User: How does this 88-residue minibinder sit on its target, a plasmid stabilization protein from Actinomycetota?

Target: MSEPGEGYRLVMARSAARALATVPEKVATAVYEFVTGPLPENPRRVGKPLDPPLAPACSARRGTYRVLYLINDANRTVEVTAISHRADAYRSSS

Starting design: EDDFPYPENKEEFAKFIEKAKKTKDKKLLKFAVKVFAYFIRTSADDGYIDVDEFFFYLFGALSLISSLAELISEDEYLALMEKYLDEQ

Structure prediction before any mutation:
């Protein structure tokens, strides 16, 4: 089994940055630690691929937040494309 | 008219954050939020943003909000952030 000794390079879409600017500080801290550590280190271990039409995007759920990302093996990058956080325990729709 | 010059780099932003904390001035606090929003809107010409700089600015702004919680609530911060991010 050949695995490089390096993780992936992290890139972040503006939409994800925008979402992070509007979450509570505890969530921002948790996301920071996740996206700068475990996520680029082993993006396939920490999450799972989504079904179409979102494939090949992946999702990692960590408590009250979810990180969507794309893995690019050719460039060895992980692109964080969306962050979502639930502010409470129930949905506001309907 | 805004009278405050925008910080040119993260070091100037950090100095501005410390000044805002010391003076407890809500106007400076709101300007710091505006600077952070401006960074998000303008720092990623290709649609991507520098992660290290982003988190430096983010935690600077959040530390200011936390230190001055008597001047601005988290809800007010979120409302200002949404407003400034939507400016075109």
């Amino acid at each position: 089994m050949s695995e490089p000794g390096e993780g992936y390079r992290l890139v972040m879409a503006r939409s994800a940055a925008r979402a992070l600017a509007t979450v509570p500080e505890k969530v921002a801290t948790a996301v920071y630690e996740f996206v700068t550590g475990p996520l680029p280190e082993n993006p396939r271990r920490v999450g799972k691929p989504l079904d179409p039409p979102l494939a090949p995007a992946c999702s990692a759920r960590r408590g009250t937040y979810r990180v969507l990302y794309l893995i690019n093996d050719a460039n060895r990058t992980v692109e964080v494309t969306a962050i979502s956080h639930r502010a409470d325990a129930y949905r506001s729709s309907s | 008219e805004d009278d405050f010059p925008y910080p040119e780099n993260k070091e100037e932003f950090a100095k501005f954050i410390e000044k805002a904390k010391k003076t407890k001035d809500k106007k400076l606090l709101k300007f710091a939020v505006k600077v952070f929003a401006y960074f998000i809107r303008t720092s990623a010409d290709d649609g991507y943003i520098d992660v290290d700089e982003f988190f430096f600015y983010l935690f600077g702004a959040l530390s200011l909000i936390s230190s001055l919680a008597e001047l601005i609530s988290e809800d007010e911060y979120l409302a200002l952030m949404e407003k400034y991010l939507d400016e075109q």

Expert: The binder's third helix lays Val51, Phe54, Phe55 and Phe59 across a largely nonpolar target surface. Its Ile49 pairs backbones with target Met12, while its fourth helix reaches target Arg18 and Thr22. All structures and outcomes here are computed, not measured.

User: Taking that as the parent sequence, is binding better with lysine in place of Tyr48, arginine in place of Leu58, alanine in place of Ser66 and asparagine in place of Asp86?

Expert: Not better; predicted binding is about unchanged, so the parent stays. Lys48 gains a salt bridge to target Glu79, while Asn86 reduces one with target Arg18 to a hydrogen bond, possibly cancelling the gain.

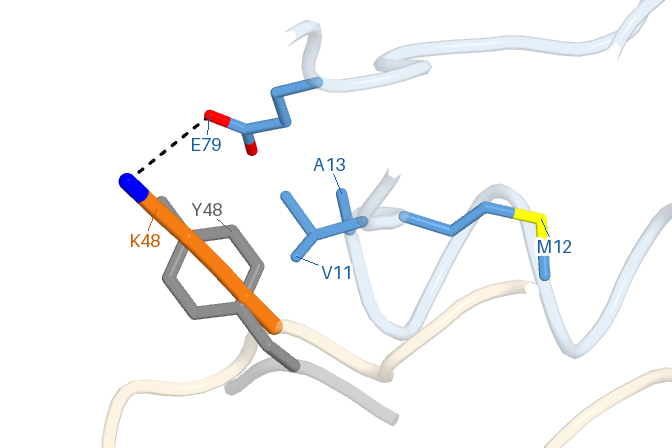
Lysine (orange) in place of Tyr48 (gray), with target Val11 and Glu79 (blue). These views use one predicted model apiece and draw its polar contacts as dashes; the description keeps to bonds found in a majority of the models.

User: True or false: methionine in place of Ile40 strengthens binding.

Expert: False; predicted binding weakens. Isoleucine, in the second helix, only grazes the target, whereas methionine rests against target Ala17 and Arg18. The added contact doesn't explain the loss.

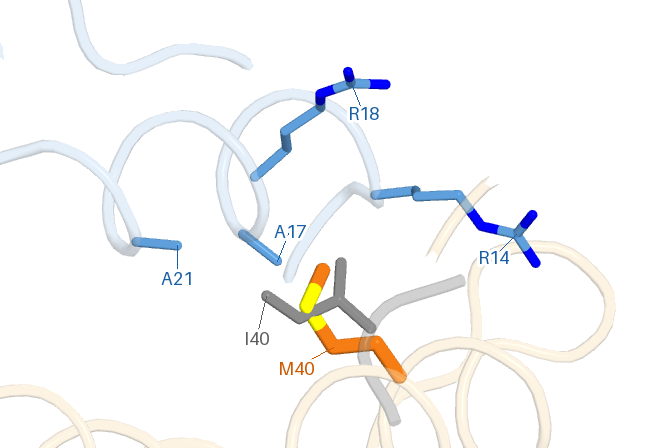
Methionine in place of Ile40, with target Ala17 and Arg18.

User: Does alanine in place of Phe54 favour or disfavour binding?

Expert: It disfavours predicted binding. The ring covers target Met12, Ala17 and Leu20; alanine loses those contacts, probably leaving a hollow.

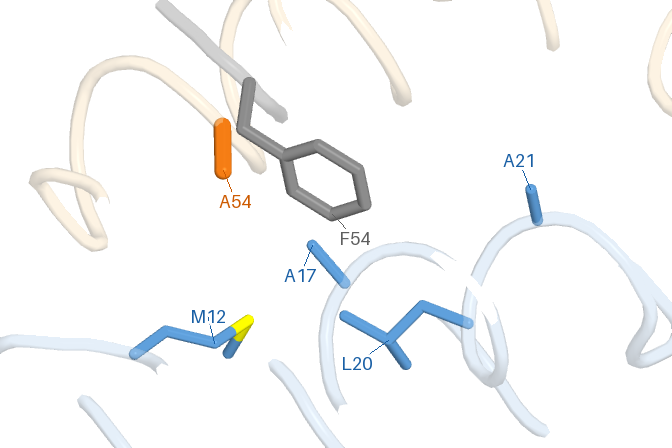
Alanine in place of Phe54, with target Met12, Ala17 and Leu20.

User: Before I order tyrosine in place of Gly47, Phe55 and Leu85, plus histidine in place of Leu62, do they hurt binding?

Expert: Yes, predicted binding suffers greatly. The original residues touch target Arg14, Tyr32, Arg18 and Glu25, respectively. The variant has no reliable placement, and no single mutation can be blamed.

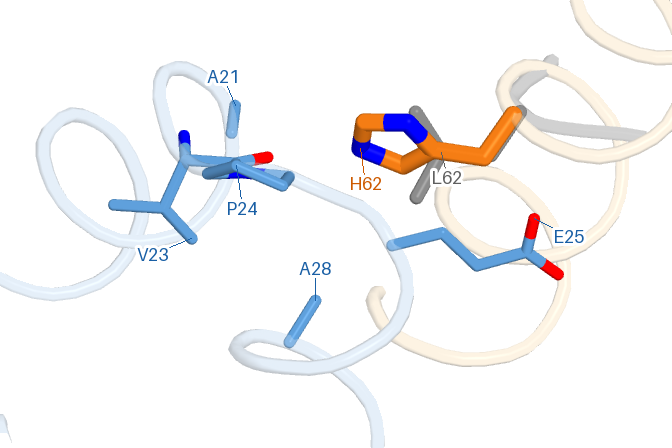
Histidine in place of Leu62, with target Glu25 and Ala28.

User: Characterise the effect of glutamine in place of Ile40.

Expert: Very unfavourable: predicted binding drops sharply, with no dependable pose. Isoleucine lies near target Ala17 and Ala21, where a polar amide may be costly to bury.

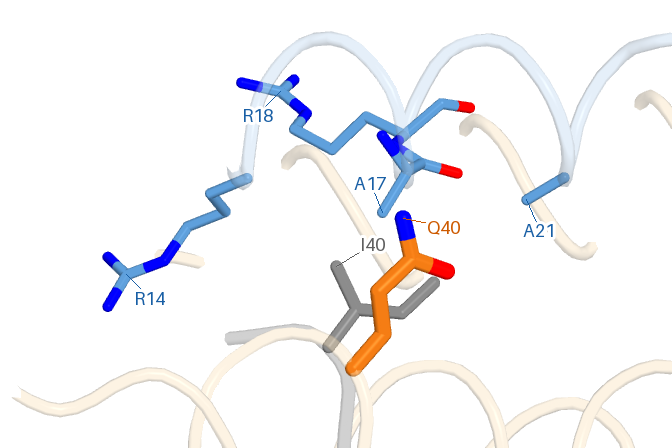
Glutamine in place of Ile40, with target Ala17 and Ala21.

User: Is binding better with glutamate in place of Val51?

Expert: No, it's predicted to be far worse. Valine nestles against target Leu10 and Val11. Glutamate's placement is uncertain, but charge probably suits that nonpolar patch poorly.

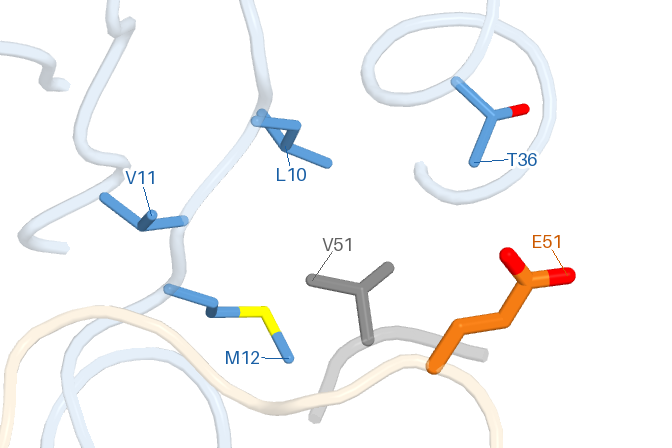
Glutamate in place of Val51, overlaid on the parent's pose, with target Leu10 and Val11.

User: True or false: binding strengthens with tyrosine in place of Gly47, threonine in place of Leu58, leucine in place of Phe59 and methionine in place of Tyr77.

Expert: False; modelled binding is much weaker, and the pose unresolved. Methionine cannot reproduce Tyr77's hydrogen bond to the backbone of target Ala21, one of several possible causes.

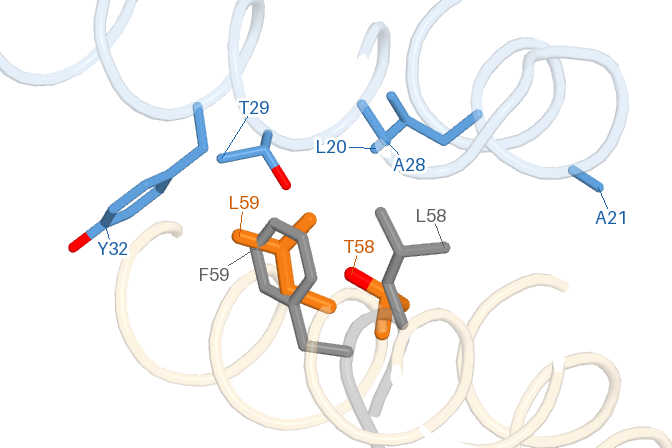
Leucine in place of Phe59 and threonine in place of Leu58, with target Ala28 and Tyr32.

User: Comment on phenylalanine in place of Val51 with leucine in place of Phe59.

Expert: The pair disfavours predicted binding and leaves the docking uncertain. Phenylalanine may crowd valine's site at target Leu10, while leucine may cover target Tyr32 less well than the ring.

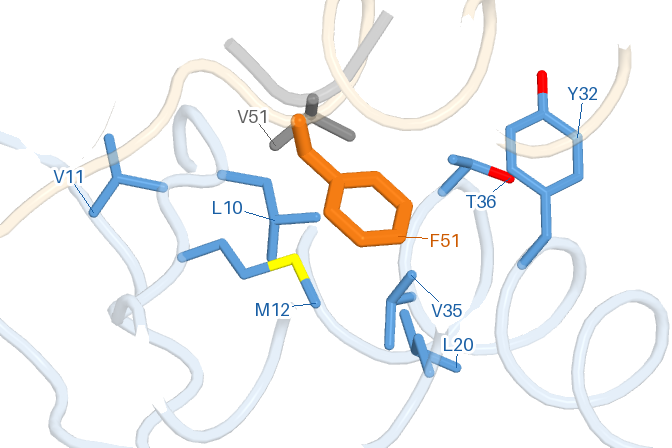
Phenylalanine in place of Val51, with target Leu10 and Val11.

User: Would tyrosine in place of Ala44 and glutamine in place of Leu62 hurt binding?

Expert: Yes, expected binding suffers badly. Ala44, in a loop, has no stable target contact, while Leu62 leans on target Glu25. Without a trustworthy pose, the cause is unclear.

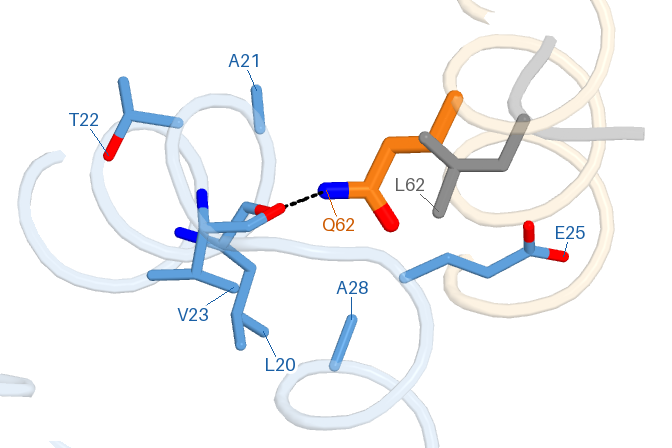
Glutamine in place of Leu62, with target Glu25 and Ala28.

User: Characterise isoleucine in place of Phe54 with phenylalanine in place of Asp86.

Expert: Strongly unfavourable for predicted binding, with no settled pose. The binder gives up both its ring against target Met12 and its salt bridge to target Arg18; either could matter.

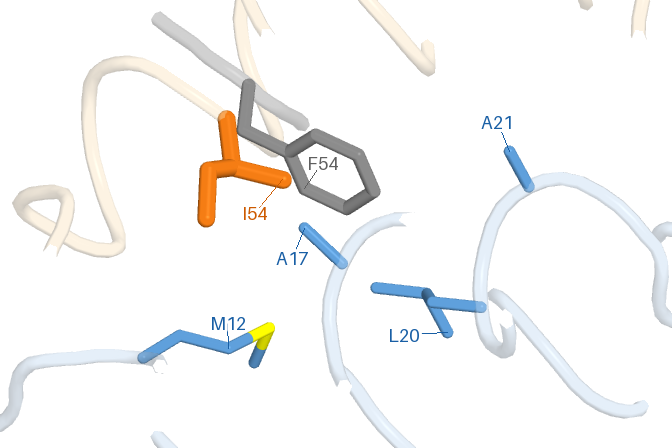
Isoleucine in place of Phe54, with target Met12 and Leu20.

User: Is binding better with proline in place of Arg41, valine in place of Leu58, and phenylalanine in place of Leu62 and Leu78?

Expert: No, computed binding is far worse, and the placement doubtful. Proline may distort the second helix, and rings may not fit where leucines meet target Glu25 and Thr22.

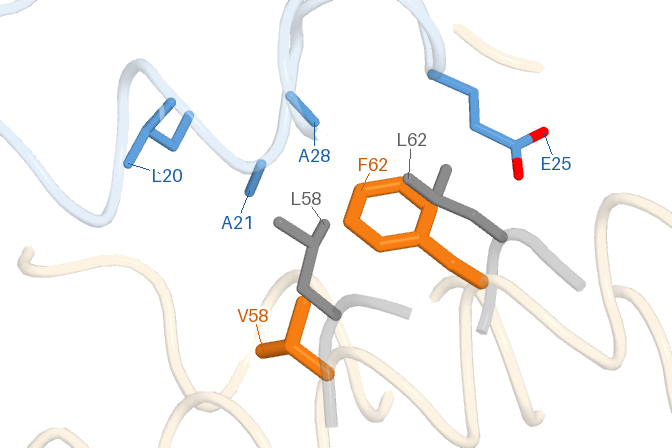
Phenylalanine in place of Leu62 and valine in place of Leu58, overlaid on the parent's pose, with target Glu25 and Ala28.

User: True or false: tryptophan in place of Phe54 with isoleucine in place of Glu74 strengthens binding.

Expert: False; predicted binding falls steeply, without a credible pose. Glu74 only brushes target Pro24, so tryptophan overfilling the Phe54 site is plausible, though this round doesn't isolate it.

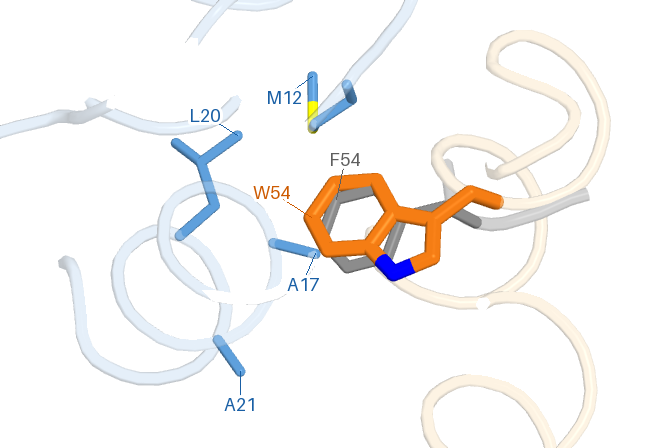
Tryptophan in place of Phe54, with target Met12 and Leu20.

User: Does arginine in place of Ile40 favour binding?

Expert: It heavily disfavours predicted binding, leaving no clear pose. Target Arg14 and Arg18 might repel it, but the methionine and glutamine results suggest a broader preference for compact, nonpolar isoleucine.

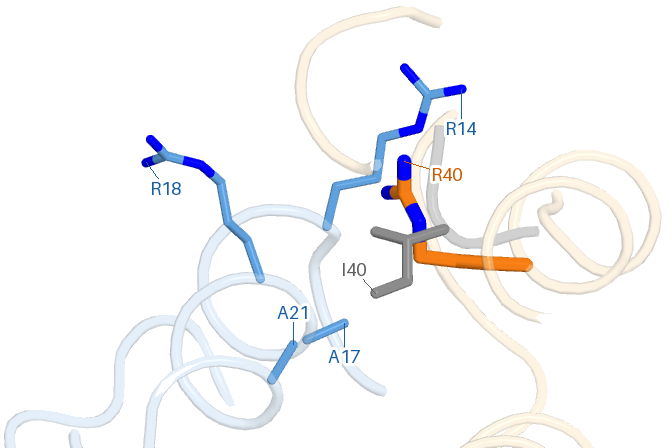
Arginine in place of Ile40, with target Arg14 and Arg18.

User: Before I order glutamate in place of Ile40, arginine in place of Tyr48, tryptophan in place of Phe55 and asparagine in place of Leu62, do they hurt?

Expert: Yes, predicted binding suffers severely, and the new contacts are uncertain. Two nonpolar side chains turn polar, and tryptophan may crowd target Leu20, Tyr32 and Val35, where Phe55 sits.

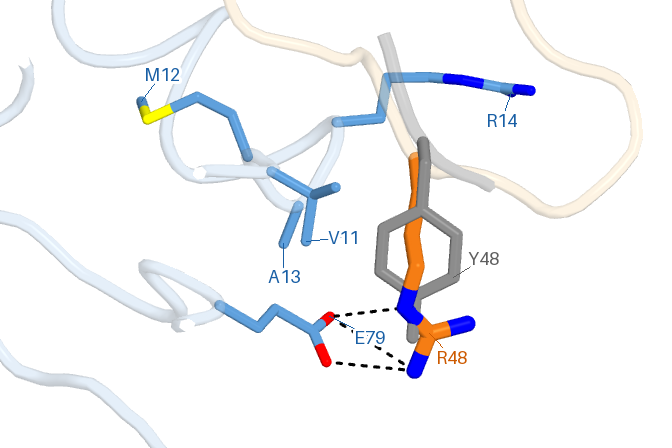
Arginine in place of Tyr48, with target Val11 and Glu79.

User: Characterise lysine in place of Ser66 and Ala79, leucine in place of Glu74 and asparagine in place of Leu78.

Expert: Favourable: predicted binding improves, and this becomes the parent sequence. Ser66 scarcely reaches target Glu25, whereas the longer, positive Lys66 forms a salt bridge. Asn78 keeps the contact with target Thr22, and binder Leu74 and Lys79 make no lasting contact. The bridge may explain the gain, but isn't tested alone.

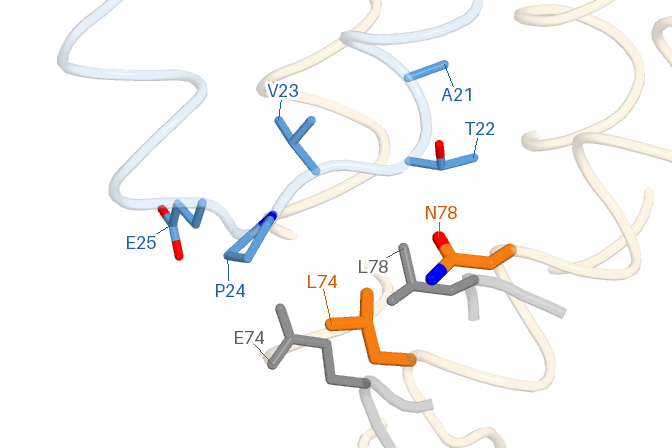
Asparagine in place of Leu78 and leucine in place of Glu74, with target Thr22 and Pro24.

User: Is binding better with leucine in place of Phe16 and lysine in place of Tyr48?

Expert: Better, yes, by prediction; both join the parent sequence. On the binder's strand, lysine keeps tyrosine's contact with target Val11 and adds a salt bridge to target Glu79. Binder position 16 stays off the interface. Lys48 also appears in the neutral first round, so its share is uncertain.

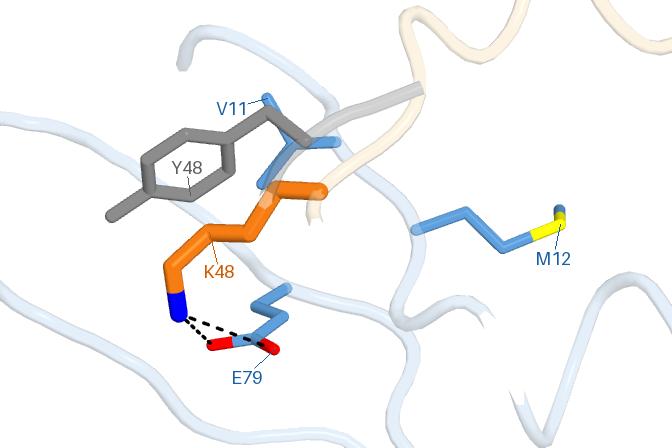
Lysine in place of Tyr48, with target Val11 and Glu79.

User: True or false: binding strengthens with leucine in place of Ile49, lysine in place of Phe55, arginine in place of Asn78 and methionine in place of Leu85.

Expert: False; predicted binding is far weaker, with no convincing pose. Phe55 lies among target Met12, Leu20, Val31, Tyr32 and Val35, probably a poor home for a charge, though the other mutations may contribute.

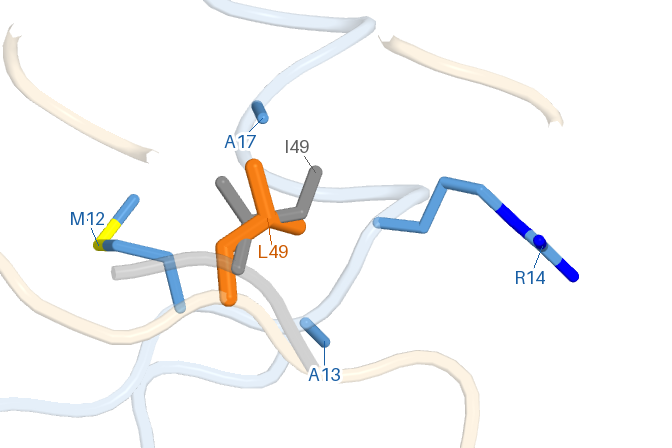
Leucine in place of Ile49, with target Met12 and Arg14.

User: Comment on tyrosine in place of Ile40, lysine in place of Gly47, serine in place of Phe54 and tryptophan in place of Leu85.

Expert: They strongly disfavour modelled binding, and no reliable arrangement emerges. Serine, like alanine, probably cannot cover target Met12 and Leu20 as Phe54 does, but three other contact positions change too.

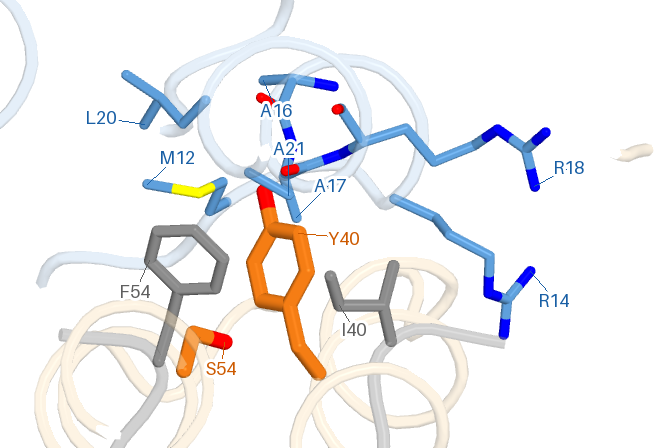
Tyrosine in place of Ile40 and serine in place of Phe54, overlaid on the parent's pose, with target Met12 and Ala17.

User: Does glycine in place of Ala44 hurt binding?

Expert: No, it helps predicted binding and is kept. Alanine skims target Arg14; glycine makes no stable contact, but binder Ile49 now rests against that arginine. A more flexible loop may let its neighbours settle.

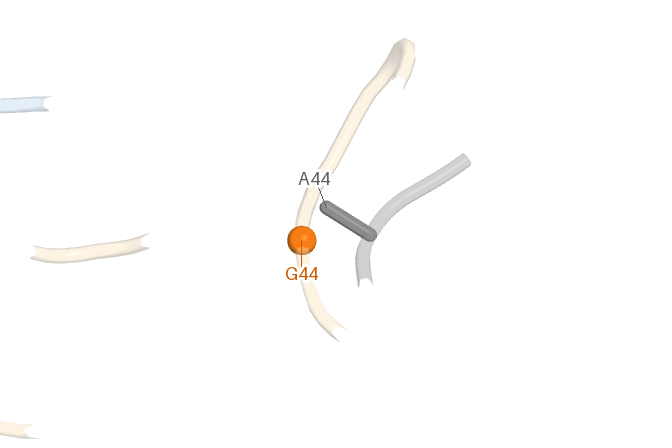
Glycine in place of Ala44, with no target residue near enough to draw.

User: Which design is best overall?

Expert: The one carrying Leu16, Gly44, Lys48, Lys66, Leu74, Asn78 and Lys79 is predicted to bind far better than the start, with a confidently modelled interface.

Final design: EDDFPYPENKEEFAKLIEKAKKTKDKKLLKFAVKVFAYFIRTSGDDGKIDVDEFFFYLFGALSLIKSLAELISLDEYNKLMEKYLDEQ

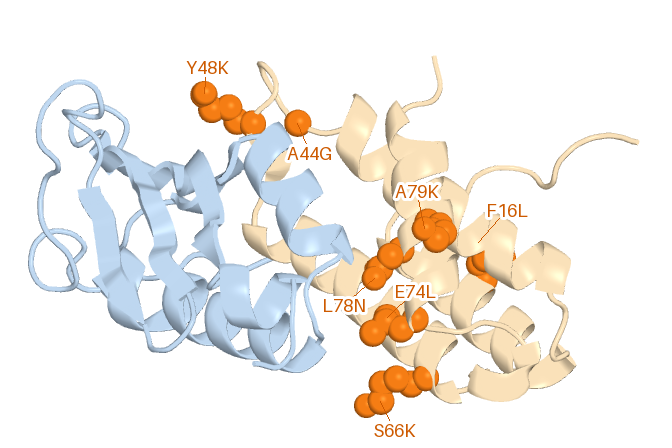
The final complex, with the target pale blue, the binder pale orange and mutated side chains as orange spheres.

User: What does this target want from a binder?

Expert: The predictions favour a closely fitted nonpolar centre: a small Val51 against target Leu10 and Val11, Phe54 over target Met12, Ala17 and Leu20, and Phe55 and Phe59 around target Tyr32. Alongside, they favour isoleucine at binder position 40, glycine at 44, and backbone pairing between Ile49 and target Met12.

At the edges, the best model pairs opposite charges: binder Lys48, Lys66 and Asp86 with target Glu79, Glu25 and Arg18, respectively, although none is tested alone.

The predictions argue against shrinking binder Phe54, putting an acid at 51, or placing longer or polar residues at 40. Larger rings in the centre also fare poorly, though only combined mutations test them.